# Editing a helical minibinder against 4-hydroxybenzoyl-CoA thioesterase

A loop phenylalanine, approached by two helices of the starting minibinder, stands out in this site on 4-hydroxybenzoyl-CoA thioesterase from Microbacteriaceae. A second phenylalanine lies nearby, among asparagines and positively charged side chains. All structures and binding outcomes described here are computed predictions, not measurements.

Target sequence: MSGRSVNETRFSVRFSETDMAGVFHHSNLFTWFEVGRFALIDELTRGGSLLELEGDTLFVPVTKTRVSFLGLGRFGDELRLETFLKPQATTKLVFYYRLTQVRDGSPVAIGLTEHVVLRGNNRFLFRWPESTRHRMDSFFAEHPHAVTDGKEFDARL

Starting design, 92 residues: MDLDLVEEEIEELIPELEELDDDDDDEEEREMLENVLDLLRIYVSRIKQADDEEAREQAREGARDGLEEVKKIKSYSEIKNRVIKLLEKIIR

The binder's helix 2 lies across target Phe124 and Phe126, while helix 3 presents acidic groups to target Arg123 and Arg127. Each candidate is built from and compared with the baseline, the best design so far. Residues belong to the binder unless identified as the target's.

## I14F/E29D

Predicted affinity increases with I14F/E29D, which becomes the baseline. Neither position 14 in helix 1 nor position 29 in helix 2 touches the target consistently, before or after. Elsewhere, Asn35 settles against target Phe126, and Gln58 gains a hydrogen bond to the backbone of target Asn121. The effect may be indirect, and neither edit can be credited alone.

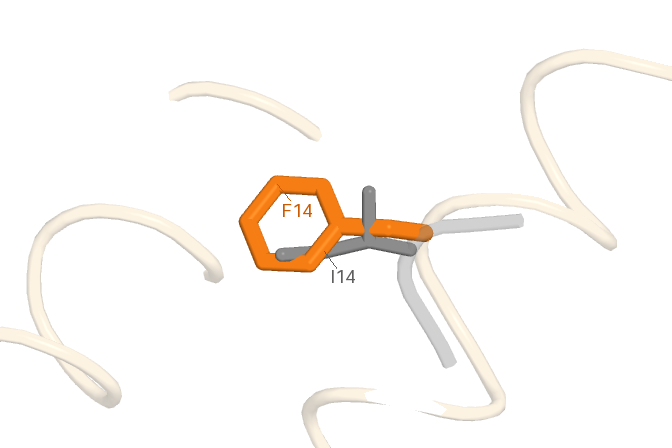
I14F, with the old side chain gray and the new one orange; target residues, otherwise blue, are too distant to appear. Throughout, dashed lines are the polar contacts of just the one model drawn; the text follows the consensus of the predictions, so the two can differ.

## E61N/E69D

With E61N/E69D, both in helix 3, predicted affinity decreases sharply. In the baseline, Glu61 only grazes target Asn121 and Arg123, whereas Glu69 rests against target Phe126 and forms a salt bridge with target Arg127. Aspartate keeps the charge but has less reach, which may matter here. The candidate cannot be placed reliably on the target, so its contacts offer no explanation.

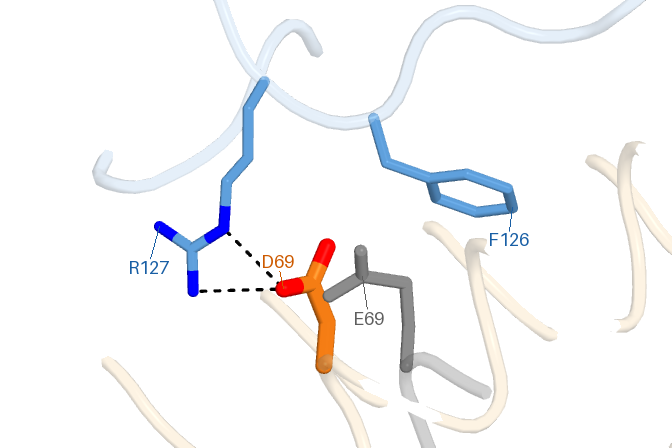
E69D beside target Phe126 and Arg127.

## E28H/L39I

The helix 2 pair E28H/L39I decreases predicted affinity. His28 stays against target Ala89 but lacks the glutamate's salt bridge to target Arg127. Ile39 retains the leucine's contacts with target Phe124 and Phe126 and adds target Val116. However, Glu31 leaves target Gln88, Asn35 leaves target Phe126, and Tyr43 loses its hydrogen bond to the backbone of target Asn122. Either the missing charge or the altered branching could be responsible.

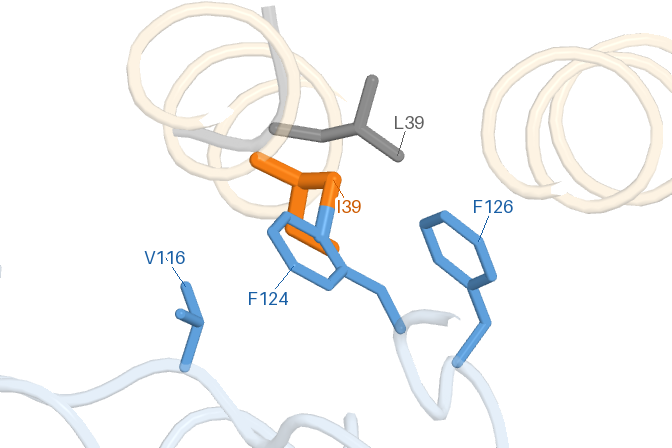
L39I with target Val116, Phe124 and Phe126.

## Q58V

The single edit Q58V in helix 3 increases predicted affinity and is carried forward. Valine gives up the glutamine's hydrogen bond to the backbone of target Asn121 and sits against target Asn122. Asn35 now meets target Thr90, and Asp38 replaces Glu34 as the salt bridge partner of target Lys92. A compact nonpolar group seems to fit this loop better than a flexible amide.

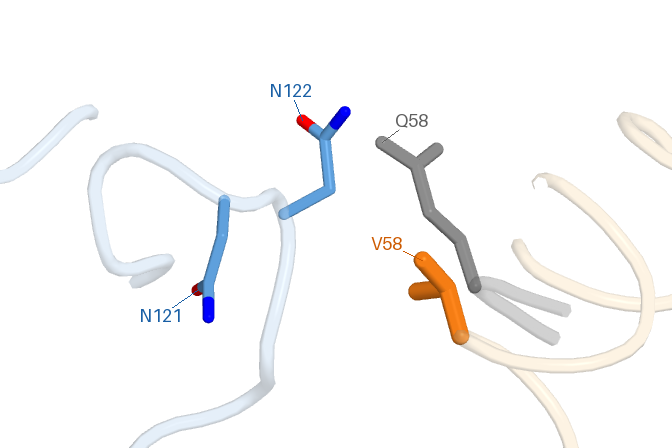
Q58V next to target Asn121 and Asn122.

## E61Q

E61Q leaves predicted affinity essentially unchanged, and the baseline stands. Glu61 only brushes target Arg123, while the neutral glutamine lies against it. A negative charge at this position appears dispensable in this baseline.

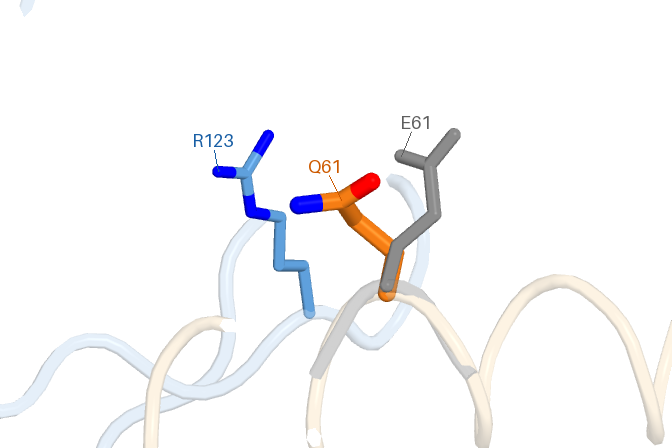
E61Q alongside target Arg123.

## E18R/I42T

Predicted affinity holds steady with E18R/I42T, so neither edit is kept. In helix 1, Glu18 has marginal contact with target Lys64, and arginine puts a like charge near it. In helix 2, Thr42 preserves the isoleucine's contact with target Phe124. Both changes seem tolerated, although opposing effects could cancel.

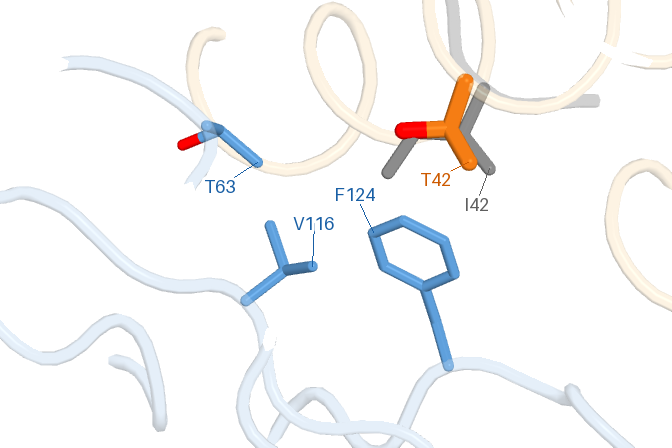
I42T near target Thr63, Val116 and Phe124.

## E18Q/M32Q

For E18Q/M32Q, predicted affinity decreases. Gln18 loses only a faint contact with target Lys64. In helix 2, Met32 spans target Thr90, Phe126 and Arg127, but glutamine retains just the threonine. Asn35 also leaves target Thr90, and target Lys92 switches from Asp38 back to Glu34. Removing a flexible, nonpolar side chain from an aromatic surface is the likelier cause, though it is not isolated.

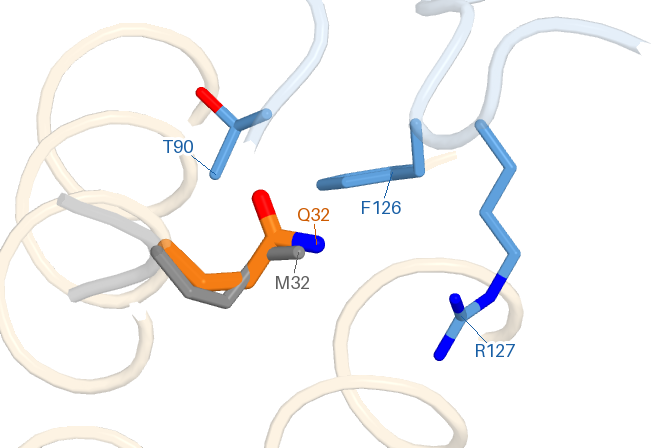
M32Q with target Thr90, Phe126 and Arg127.

## R46N/V58L

R46N/V58L decreases predicted affinity. Arg46 in helix 2 skims target Leu118 and Asn122, while the shorter asparagine has no lasting contact. Leu58 keeps the valine's contact with target Asn122 and extends to target Arg123. Elsewhere, Glu31 meets target Ala89 and Glu34 pairs with target Lys92, but Asn35 leaves target Thr90. These mixed changes do not clearly explain the result.

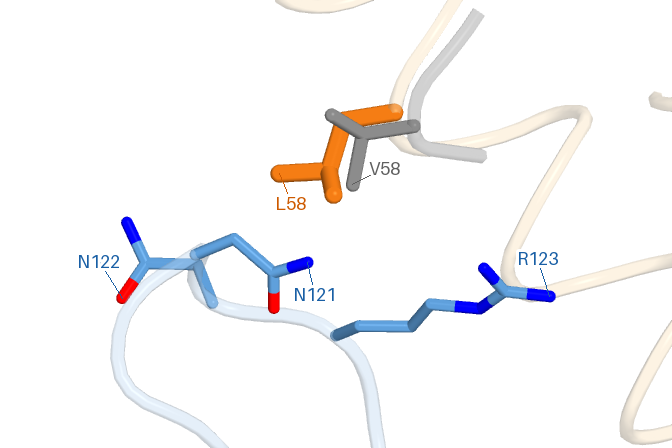
V58L beside target Asn121, Asn122 and Arg123.

## E31Q/R46Q

With E31Q/R46Q, both in helix 2, predicted affinity increases, and the candidate becomes the baseline. Like the glutamate, Gln31 lies against target Gln88 and hydrogen bonds to the backbone of target Ala89. Gln46 replaces the arginine's glancing contacts with a hydrogen bond to target Asn122, and Glu34 regains its salt bridge with target Lys92. An amide, able to donate and accept hydrogen bonds, plausibly suits the target asparagine, but the two edits' contributions cannot be separated.

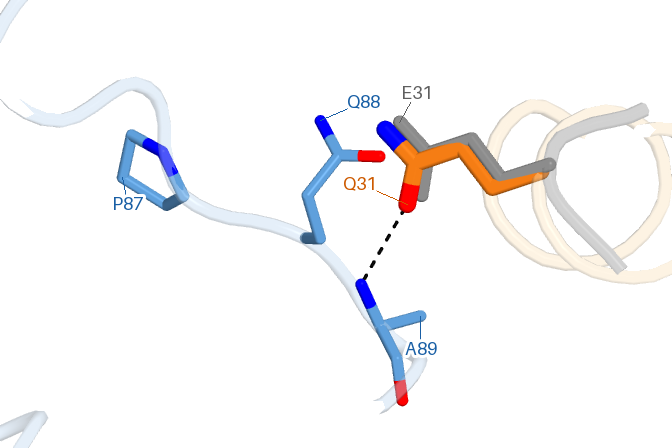
E31Q along target Pro87, Gln88 and Ala89.

## I42V

I42V makes no appreciable difference to predicted affinity and is not retained. The smaller valine still reaches target Phe124, although Glu69 fits less closely against target Arg127. Together with the earlier threonine, this suggests that position 42 does not need isoleucine's full bulk.

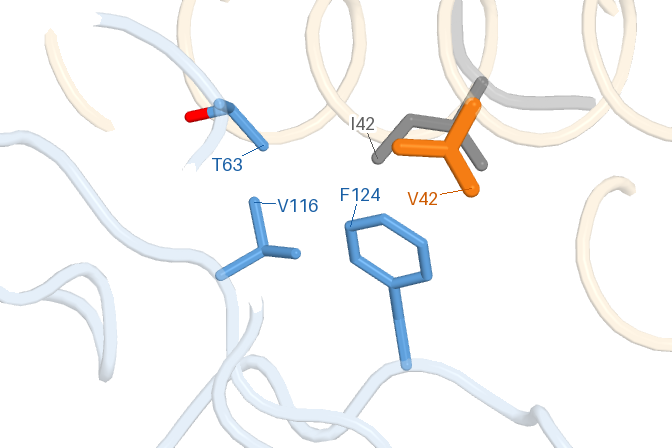
I42V with target Thr63, Val116 and Phe124.

## D38S/E61Q

A large decrease in predicted affinity follows D38S/E61Q. Asp38 in helix 2 pairs with target Lys92 and lies against target Val116 and Phe124; serine loses the charge pair and scarcely reaches the others. Gln61 gives up the salt bridge that Glu61 now makes with target Arg123, and Gln31 and Asn35 also lose contacts. The earlier neutral result for E61Q points toward D38S, but that baseline lacked the Glu61 salt bridge, so both edits may contribute.

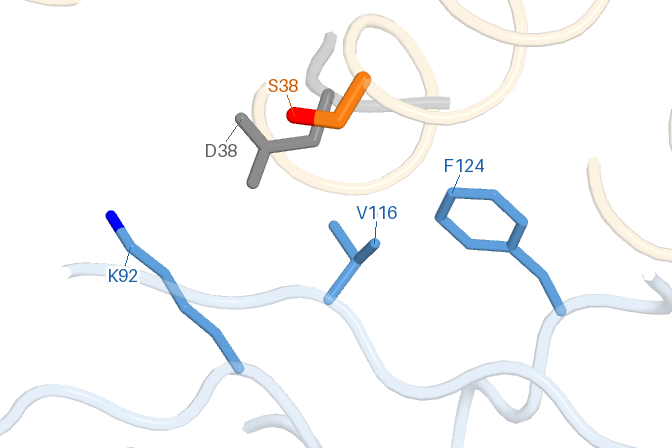
D38S near target Lys92, Val116 and Phe124.

## L39V/E78D

Predicted affinity decreases steeply with L39V/E78D. Position 78 in helix 4 has no consistent target contact in either form. Val39 still touches target Phe124 and Phe126, but Asn35 loses the latter, and a salt bridge from Glu18 to target Lys64 does not compensate. The shorter side chain may disturb how helix 2 sits on the rings.

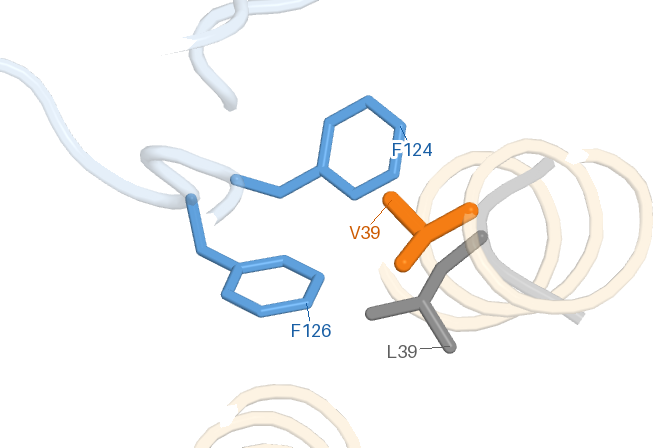
L39V beside target Phe124 and Phe126.

## D22A/R92S

After D22A/R92S, predicted affinity is about the same, and the baseline remains. Both positions lie in binder loops and make no persistent target contact before or after, consistent with their charges mattering little.

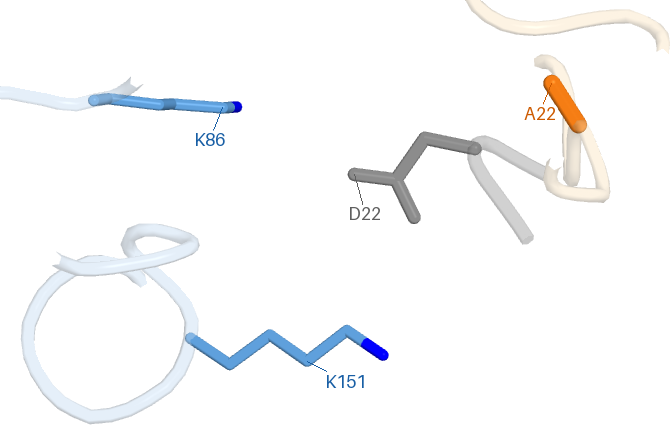
D22A with target Lys86 and Lys151.

## Q46V/E69D

Q46V/E69D greatly decreases predicted affinity. Valine cannot make the glutamine's hydrogen bond to target Asn122. Asp69 keeps the salt bridge to target Arg127 but no longer lies along that side chain or target Phe126. Both candidates containing E69D fare much worse, suggesting that length matters as well as charge, although that edit is never tested alone.

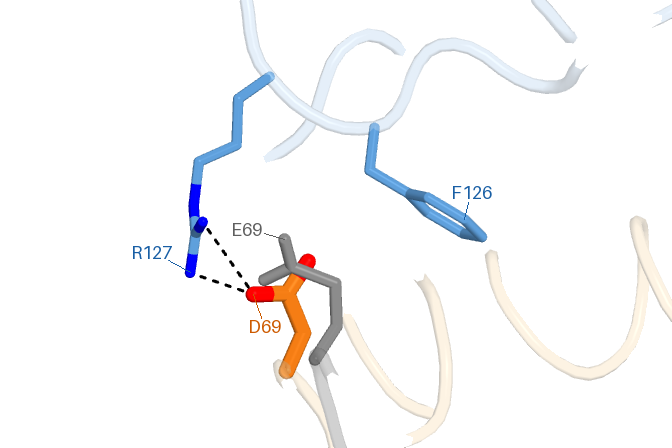
E69D with target Phe126 and Arg127.

## G62A/E88R

Predicted affinity decreases with G62A/E88R. Position 88 in helix 4 remains without stable target contact. In helix 3, where Gly62 also has none, alanine's methyl group lightly touches target Phe124 and Phe126. Target Phe124 gains Asn35 as a neighbour but loses Ile42. Crowding near the rings is a possible cause, though an effect of the charge reversal cannot be excluded.

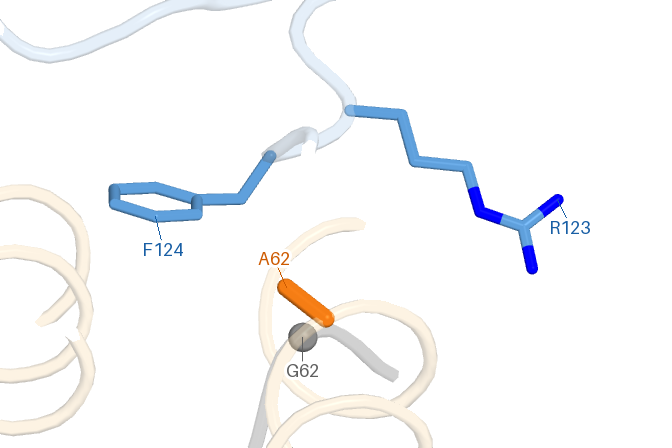
G62A near target Arg123 and Phe124.

## L39Y/Q46W

With L39Y/Q46W, predicted affinity decreases by a wide margin. Tyr39 keeps both target phenylalanines, adds target Val116, and hydrogen bonds to the backbone of target Val117 and Leu125. Trp46 rests on target Leu118 and Asn122 without the glutamine's hydrogen bond, while Asn35 leaves target Phe126. Despite their new contacts, the bulky rings may shift helix 2 from its preferred position.

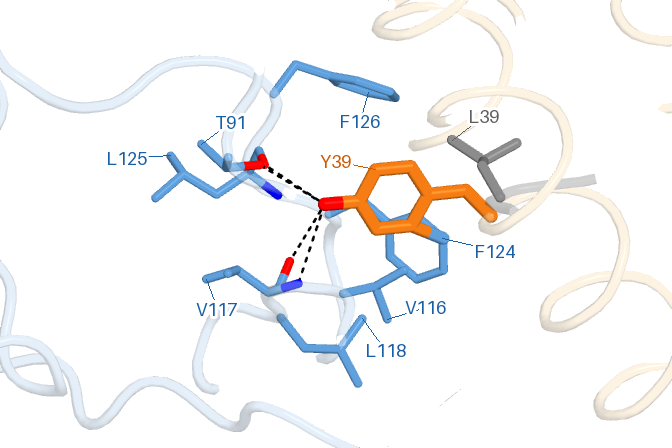
L39Y among target residues including Val116, Val117, Phe124, Leu125 and Phe126.

## L39V

L39V alone sharply decreases predicted affinity. Here valine touches target Val116 and Phe124 but loses target Phe126. Asn35 also leaves that ring, and Gln46 loses its hydrogen bond to target Asn122. This edit is therefore enough to account for the L39V/E78D result. Isoleucine, valine and tyrosine all accompany the same Asn35 loss, suggesting that leucine's particular shape helps seat the helix.

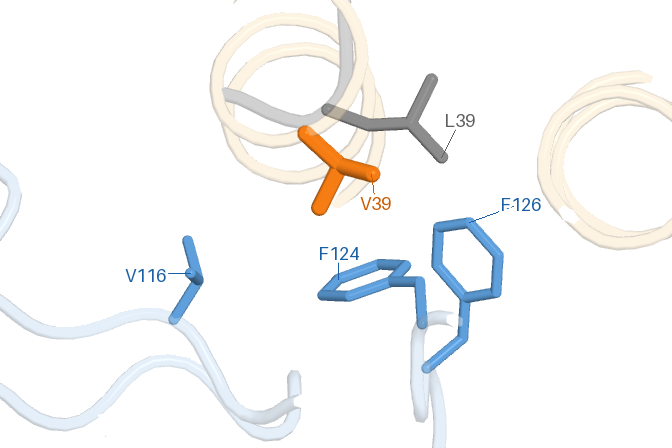
L39V with target Val116, Phe124 and Phe126.

## I14F/E29D/E31Q/R46Q/Q58V

The best design overall carries I14F/E29D/E31Q/R46Q/Q58V, and its predicted affinity increases greatly over the start. Its interface is modelled with confidence.

Final sequence: MDLDLVEEEIEELFPELEELDDDDDDEEDRQMLENVLDLLRIYVSQIKQADDEEAREVAREGARDGLEEVKKIKSYSEIKNRVIKLLEKIIR

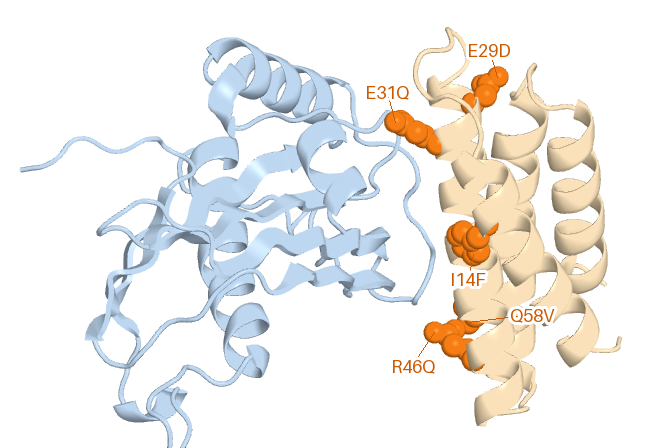
The final complex, with the target pale blue, the binder pale orange, and side chains that differ from the start as orange spheres.

The predictions favor a close nonpolar fit over target Phe124 and Phe126, supplied by Met32, Val36, Leu39, Ile42 and Tyr43, with Asn35 alongside. Leucine at 39 has the clearest support, while position 42 tolerates smaller branched side chains. Near target Asn122, they favor a compact valine at 58 and, on evidence from paired edits, a hydrogen-bonding glutamine at 46.

Around this core, the favored design matches acids to the target's positive charges: Glu34 and Asp38 to target Lys92, Glu61 and Asp65 to target Arg123, and Glu69 to target Arg127. The predictions argue most directly against shortening Leu39. Paired edits also suggest avoiding isoleucine at 39, large aromatics at 39 and 46, a polar replacement for Met32, loss of the acid at 28 or 38, a shorter acid at 69, and added bulk at Gly62.